Editing a nanobody against a bacterial SCP2 domain

A methionine on a helix, with several other methionines nearby, marks this site on the target, a bacterial SCP2 domain-containing protein. Methionine is flexible and hydrophobic, so such a surface can mould itself around nonpolar partners. All structures and effects on binding described here were computed from a predicted interface, not measured.

Target sequence: MADTNTYFSTNLPQRFASDASFQSAVQNVYQFEIEGAGTWHIVPGEGVQEGAHSDPECVVSADKETFDAILDDSSLVMMKFMEGKIAASNMGLAMGLTNFLD

Starting nanobody: QVQLAESGGGLVQAGGSLRLSCAASGRTSTLLLMGWFRQAPGKERDFVAGILAETGRTYYADSVKGRFTITRDNYKNTLYLQMDSLKPEDTAVYYCKGLFVDYDTGEQFPVWGQGTLVTVSS

Predicted starting complex, target first:
């Protein structure tokens, strides 16, 4: 079962460290504000940090239940956006990132 | 202002087919994604299908997978929903929804159509 906290604390940092293709694909500052879990941000070339960034380019917000579901099955992402269960300050950047959440 | 208009609804017998269209009009902006929702009497609007404008990637509710096909005309901001093997349970008002970007501000905004009725008789 996917877990938002484990994803940001373990899985995503490990991917940043080991997957050069993934590092290259992340070219913007993303912030994730997940109610019931926490806030994290991603800086290109630096990786995952806990907390808010001073100038994020794309802020993605959802509750933990929704984000866990997307981590389990990324095909749900479009449906969750259309339902209003997940939102983004820059949809173009957010939809680009979803191709890499797998 | 961007407006969406659905068409193609009507009465059809179970097992039949319909094709819905959703045309954008007025001041159009850059389209990010479009989709279809439906609302049966006394129920909430449920997601049916969606398409990402940039990549063409499609998404379907489990209840319609294999029966419905969403497509978009690359030269028009027109969305289609081909509905095959229709069942009485598909009876609903079908709404088109788009998520657009305002060219001047870069901000995203949603637009709903007014709906088209699909009735599937047994």
């Amino acid at each position: 079962m996917a877990d938002t906290n484990t994803y940001f604390s373990t899985n995503l940092p490990q991917r940043f460290a080991s997957d050069a293709s993934f590092q290259s694909a992340v070219q913007n500052v993303y912030q994730f504000e997940i109610e019931g879990a926490g806030t994290w941000h991603i800086v290109p070339g630096e990786g995952v940090q806990e907390g808010a960034h001073s100038d994020p380019e794309c802020v993605v917000s959802a509750d933990k239940e929704t984000f866990d579901a997307i981590l389990d099955d990324s095909s749900l992402v479009m449906m969750k956006f259309m339902e209003g269960k997940i939102a983004a300050s820059n949809m173009g950047l957010a939809m680009g990132l979803t191709n890499f959440l797998d | 202002q961007v407006q969406l208009a659905e068409s193609g609804g009507g009465l059809v017998q179970a097992g039949g087919s319909l094709r819905l269209s959703c045309a954008a009009s007025g001041r159009t902006s850059t389209l990010l994604l479009m989709g279809w929702f439906r609302q049966a009497p006394g129920k909430e609007r449920d997601f049916v299908a969606g398409i990402l404008a940039e990549t063409g990637r499609t998404y379907y509710a489990d209840s319609v997978k294999g029966r419905f096909t969403i497509t978009r005309d690359n030269y028009k901001n027109t969305l289609y929903l081909q509905m095959d093997s229709l069942k009485p349970e598909d009876t609903a008002v079908y709404y088109c929804k788009g998520l657009f970007v305002d060219y001047d501000t870069g901000e995203q905004f949603p637009v709903w159509g007014q709906g088209t009725l699909v009735t599937v008789s047994s």

Residues are numbered sequentially along each chain, not by an antibody scheme. In the starting model, the binder's Leu33, Phe37 and Lys97 gathered around that methionine, the target's Met82. Binder Phe47 lay against target Met79, Tyr59 against Met78, and Leu32 against Met91. Every trial edited the binder and was compared with the best design so far.

Trial 1. Tyr103Asp was predicted to be neutral and was not kept. Neither the aromatic ring nor the acid replacing it made lasting contact with the target, which probably explains why this CDR3 position tolerated so different a side chain.

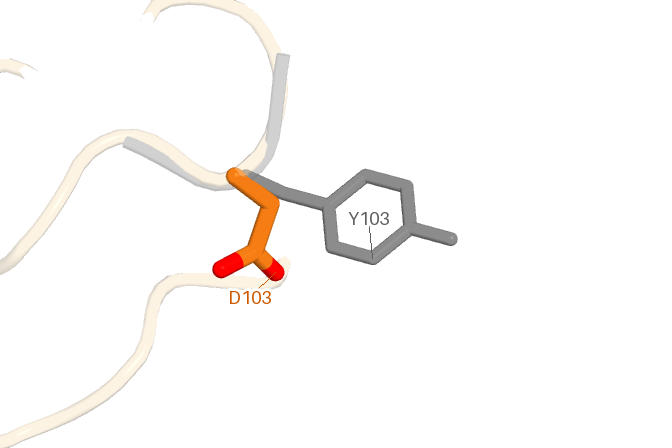
Tyr103Asp, with the old binder laid onto the new pose and no target residue near enough to draw; close-ups show old side chains in gray, new ones in orange and target residues in blue. Each close-up shows one of several predicted models, with close polar atoms joined by dashes; the text goes by what most predictions agree on, which may be fewer bonds.

Trial 2. Tyr59Phe/Glu107Pro/Pro110Ala was predicted to boost binding and became the best design so far. In CDR2, Tyr59 had rested on target Met78, whereas Phe59 also reached Met79 and Met82. A ring without a hydroxyl plausibly settles more easily among methionines. In CDR3, Pro107 brushed target Ala88 and Ser89, which Glu107 had not engaged, and position 110 stayed out of contact. The pose shifted, and binder Gln108 lost its hydrogen bond to the target's Ala88 backbone. No single edit could be credited.

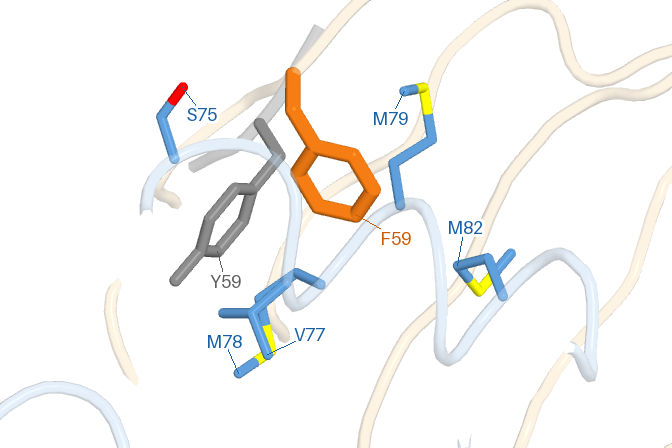
Tyr59Phe beside target Ser75, Val77, Met78, Met79 and Met82.

Trial 3. Phe59Leu ranked lower, so phenylalanine stayed. The ring had spanned target Met78, Met79 and Met82, but the leucine variant could not be placed reliably. Hydrophobicity alone was apparently not enough, and a broad, flat face may cover this patch better than a branched chain.

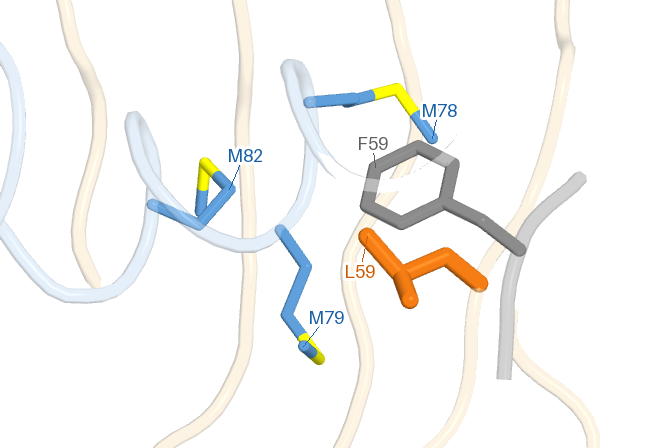
Phe59Leu with target Met78, Met79 and Met82.

Trial 4. Leu33Phe was predicted to be strongly deleterious and was dropped. Leu33, in CDR1, had nestled against target Met78 and Met82, and with phenylalanine there the model found no convincing arrangement. The larger, rigid ring may have crowded a space that leucine already filled.

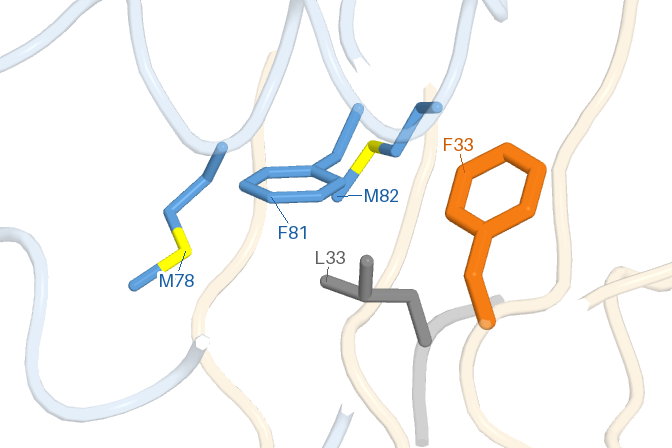
Leu33Phe near target Met78, Phe81 and Met82.

Trial 5. With Phe100Arg, the nanobody was expected to be a much stronger binder, and the edit was carried forward. Neither side chain held a contact with the target, so direct interactions did not explain the gain. The neighbouring binder residue Val101 did come to rest on target Met91. Exchanging a hydrophobic ring for a charged, water-loving group may have helped CDR3 settle into a better shape.

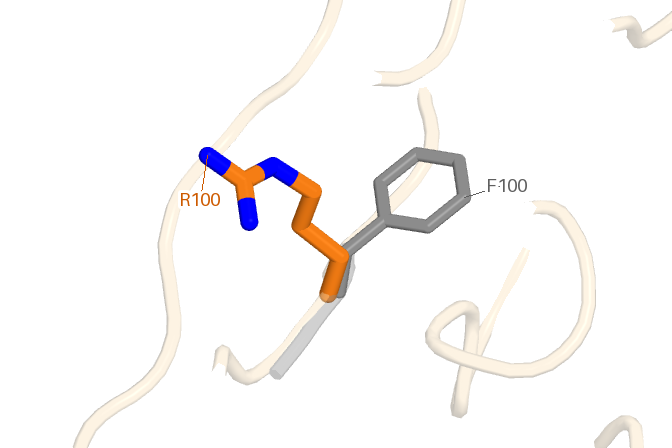
Phe100Arg, with no target residue close enough to be drawn.

Trial 6. Leu99Phe ranked far lower and was discarded. The binder's Leu99, in CDR3, had fitted against target Phe81 and Met82, while the variant had no dependable pose. As at position 33, the likely cause was too much bulk next to Met82.

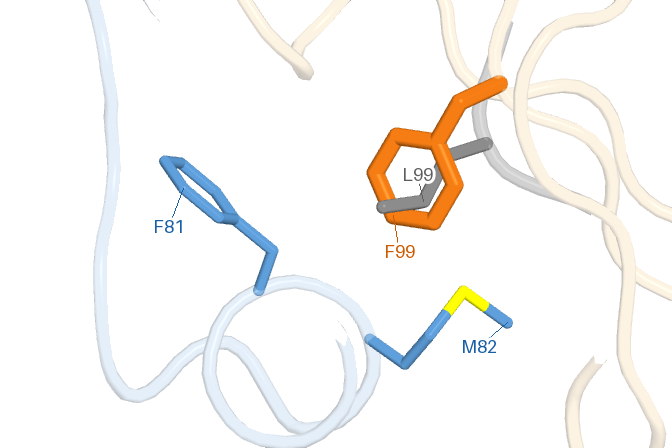
Leu99Phe alongside target Phe81 and Met82.

Trial 7. Met34Gln/Val101Pro/Asp102Ser was predicted to diminish binding and was not adopted. Gln34 grazed target Met82 just as Met34 had, and Ser102 picked up a faint contact with target Ser89. Pro101, however, only skimmed target Met91, where valine had sat firmly. Binder Gly106 also lost its backbone hydrogen bond with Met91, and Leu99 left target Phe81. This pattern suggested a disturbed CDR3, although the trial could not separate the edits.

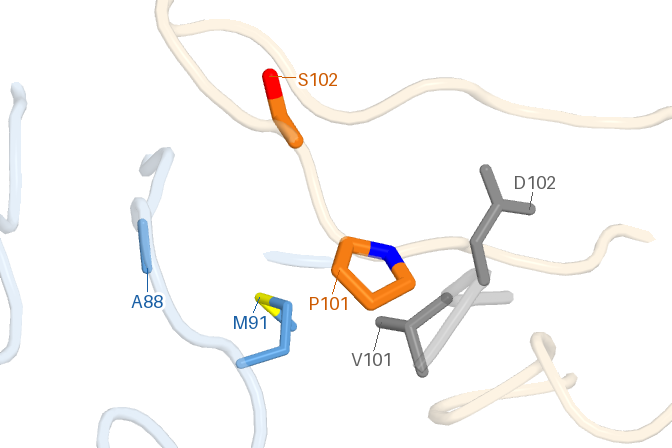
Val101Pro and Asp102Ser with target Ala88 and Met91.

Trial 8. Phe59Tyr, a return to the starting residue, was expected to give a much weaker binder, and Phe59 was retained. Its contacts with target Met78, Met79 and Met82 gave way to an uncertain pose. Only a hydroxyl had been added, and burying that polar group among methionines is likely to be costly. Tyrosine had been accommodated in the starting pose, so the penalty probably depended on how the binder now sat.

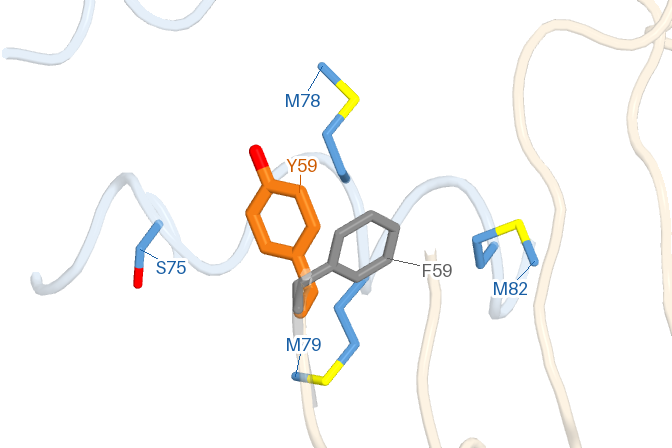
Phe59Tyr, with the variant laid onto the earlier design's pose, near target Ser75, Met78, Met79 and Met82.

Trial 9. Thr30Ser/Met34Gln/Leu52Thr/Asp104Ser ranked higher, and all four edits entered the best design so far. In CDR3, Asp104 had only brushed target Asn90 and Gly92, whereas Ser104 formed a backbone-to-backbone hydrogen bond with Gly92. A small, uncharged residue may have let the two main chains approach. In CDR2, Thr52 kept leucine's light contact with target Met78 but not that with Met95. Position 30 remained clear of the target, and position 34 still grazed Met82. The new bond was a plausible contributor, but the gain belonged to the set.

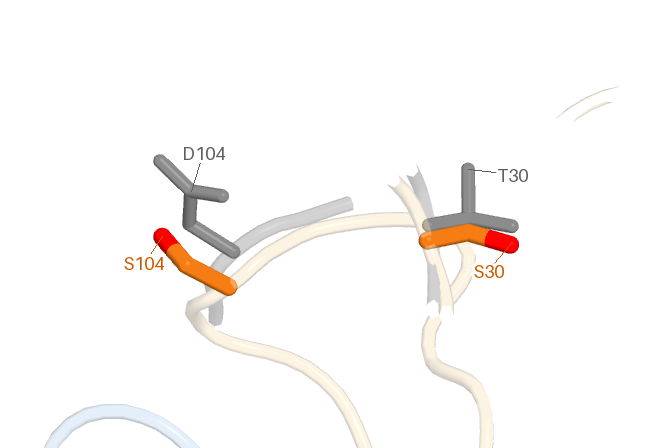
Asp104Ser and Thr30Ser, with no target residue near enough to be shown.

Trial 10. Gln34Phe was predicted to be deleterious, so glutamine remained. Both side chains made only glancing contact with target Met82, leaving the decline unexplained by the contacts. The ring added bulk to CDR1 without adding useful packing.

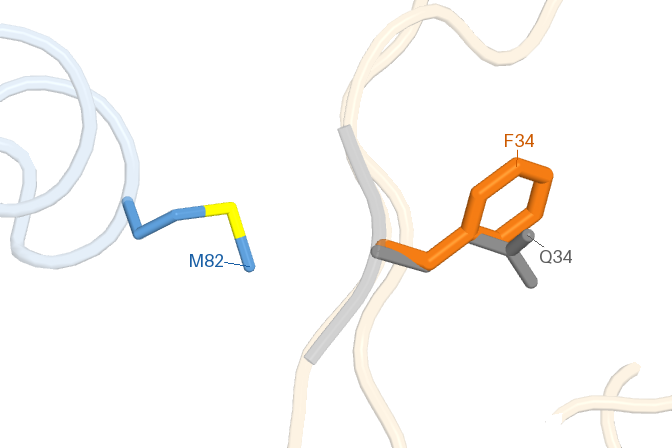
Gln34Phe next to target Met82.

Trial 11. Ala53Val left predicted binding about the same and was not taken up. This CDR2 position engaged the target with neither residue, so the extra hydrophobic surface presumably had nothing to meet.

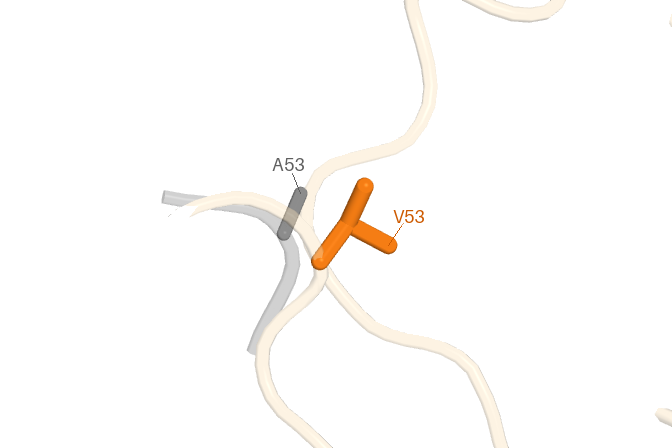
Ala53Val, with no target residue within drawing range.

Trial 12. Leu32Ile/Arg57His/Ser104Pro/Gly106Asp ranked about level with the best design so far, which stood. In CDR1, Ile32 kept leucine's contact with target Met91 and added Met95, which binder Leu33 now reached too. His57 gave up arginine's faint contact with target Ser75. Pro104 and Asp106 lost the backbone hydrogen bonds to target Gly92 and Met91, respectively. Wider methionine packing may have offset those losses, and the bonds were evidently not indispensable in the model.

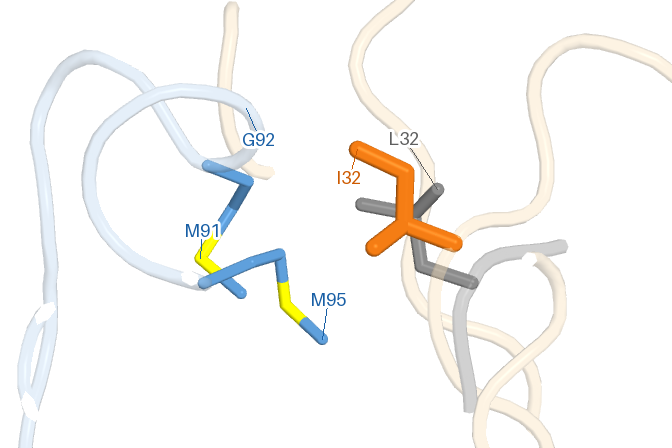
Leu32Ile with target Met91, Gly92 and Met95.

Trial 13. Gln34Glu/Thr52Ser/Leu99Phe/Gly106Asn was predicted to diminish binding sharply and was set aside. The original residues had touched target Met82 and Met78 lightly (Gln34 and Thr52), pressed against Phe81 and Met82 (Leu99), and bonded to the Met91 backbone (Gly106). No trustworthy pose remained for comparison. Leu99Phe had caused a similarly large drop alone, so it could account for this one, leaving the other edits' effects unknown.

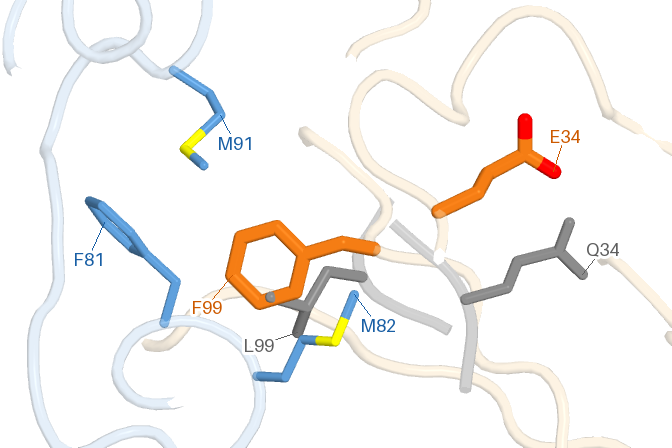
Leu99Phe and Gln34Glu near target Phe81, Met82 and Met91.

Trial 14. Val101Pro on its own was expected to make a weaker binder, and valine was kept. Firm contact with target Met91 dwindled to a light touch on Met91 and Gly92. Binder Ser104 and Gly106 lost their backbone hydrogen bonds, and Gln108 came away from Met91. Proline restricts the main chain and lacks an amide hydrogen, so it probably reshaped the loop. The same edit may well have driven the decline in trial 7.

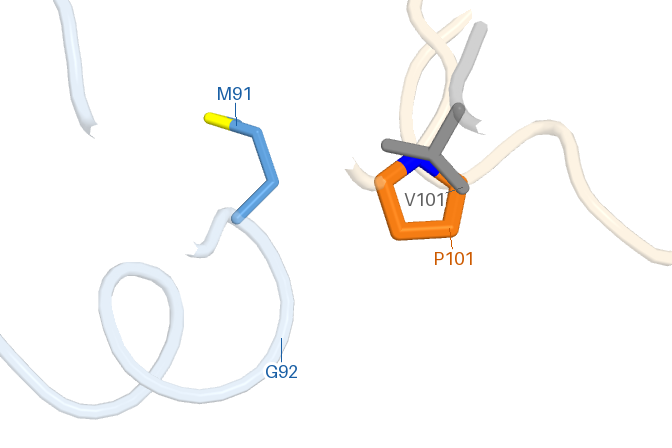
Val101Pro beside target Met91 and Gly92.

Trial 15. Leu32Ile/Leu33Val/Phe59Leu/Thr105Asn ranked lower and was not carried forward. The pose shifted, moving position 32 from target Met91 to Met78, while Val33 added Met79 to leucine's contacts. Leu59 held target Met79 and reached Glu83 but gave up Met78 and Met82. Asn105 lost threonine's slight contacts with target Ser89 and Asn90. Binder Leu99 gained Met78, but Phe47 left Met79, Val101 left Met91, and Lys97 lost its hydrogen bond to the Met82 backbone. The new packing apparently did not repay these losses, consistent with Phe59Leu ranking lower alone.

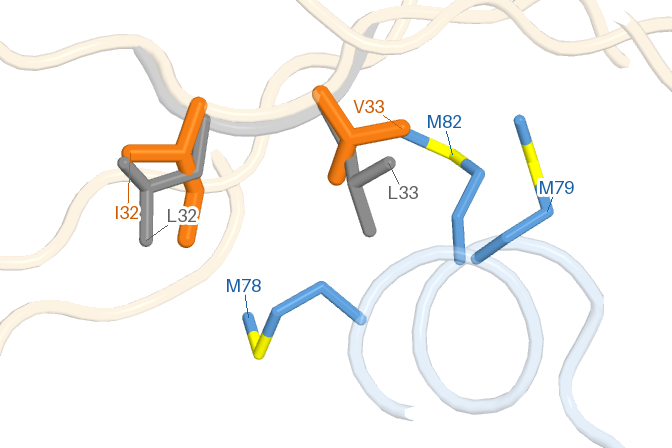
Leu33Val and Leu32Ile, with the old binder laid onto the new pose, near target Met78, Met79 and Met82.

Trial 16. Arg57Leu/Phe59Val/Leu99Ile/Thr105Glu was predicted to be deleterious and was dropped. Val59 reached only Met78 of the target methionines the ring had covered, and Ile99 merely grazed target Phe81 and Met82. Leu57 traded a faint contact with target Ser75 for one with Met78, Glu105 brushed the same residues as threonine, and binder Thr52 sat more firmly on Met78. Thinner packing around Met82 was a likely cause, though no edit was isolated.

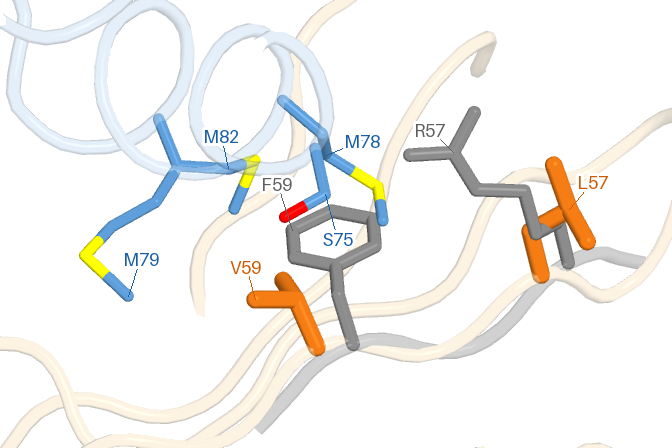
Phe59Val and Arg57Leu with target Ser75, Met78, Met79 and Met82.

The best design overall came from trial 9 and carried Thr30Ser/Met34Gln/Leu52Thr/Tyr59Phe/Phe100Arg/Asp104Ser/Glu107Pro/Pro110Ala. It ranked far higher than the start, and its interface was predicted with moderate confidence.

Final nanobody: QVQLAESGGGLVQAGGSLRLSCAASGRTSSLLLQGWFRQAPGKERDFVAGITAETGRTFYADSVKGRFTITRDNYKNTLYLQMDSLKPEDTAVYYCKGLRVDYSTGPQFAVWGQGTLVTVSS

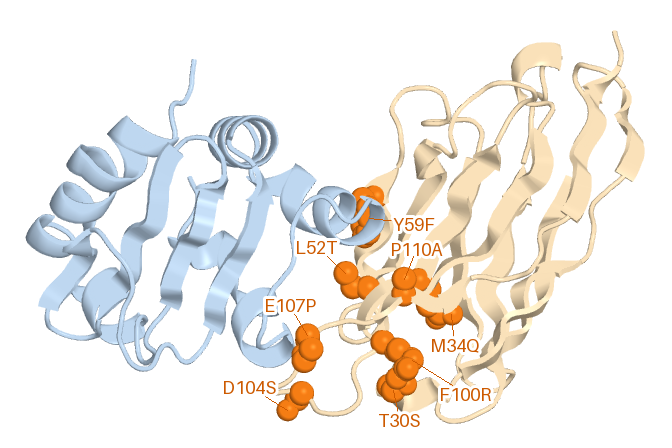
The whole final complex, with the target pale blue, the binder pale orange and side chains that differ from the start as orange spheres.

The predictions favor a closely fitted, largely nonpolar surface around the target's Met78, Met79 and Met82. On the binder, that meant phenylalanine at 59 and leucines at 33 and 99, supported by framework Phe37 and Phe47 and by Lys97 bonding to the Met82 backbone. Around target Met91, they favor aliphatic side chains at binder positions 32 and 101, with Gln108 alongside. Small residues at 104 and 106 accompanied backbone hydrogen bonds to target Gly92 and Met91, though other packing may substitute for these. Arginine was preferred to phenylalanine at binder position 100, despite making no steady contact. The changes to avoid, by these predictions, are phenylalanine at 33, 34 or 99, a hydroxyl or a smaller aliphatic side chain at 59, and proline at 101.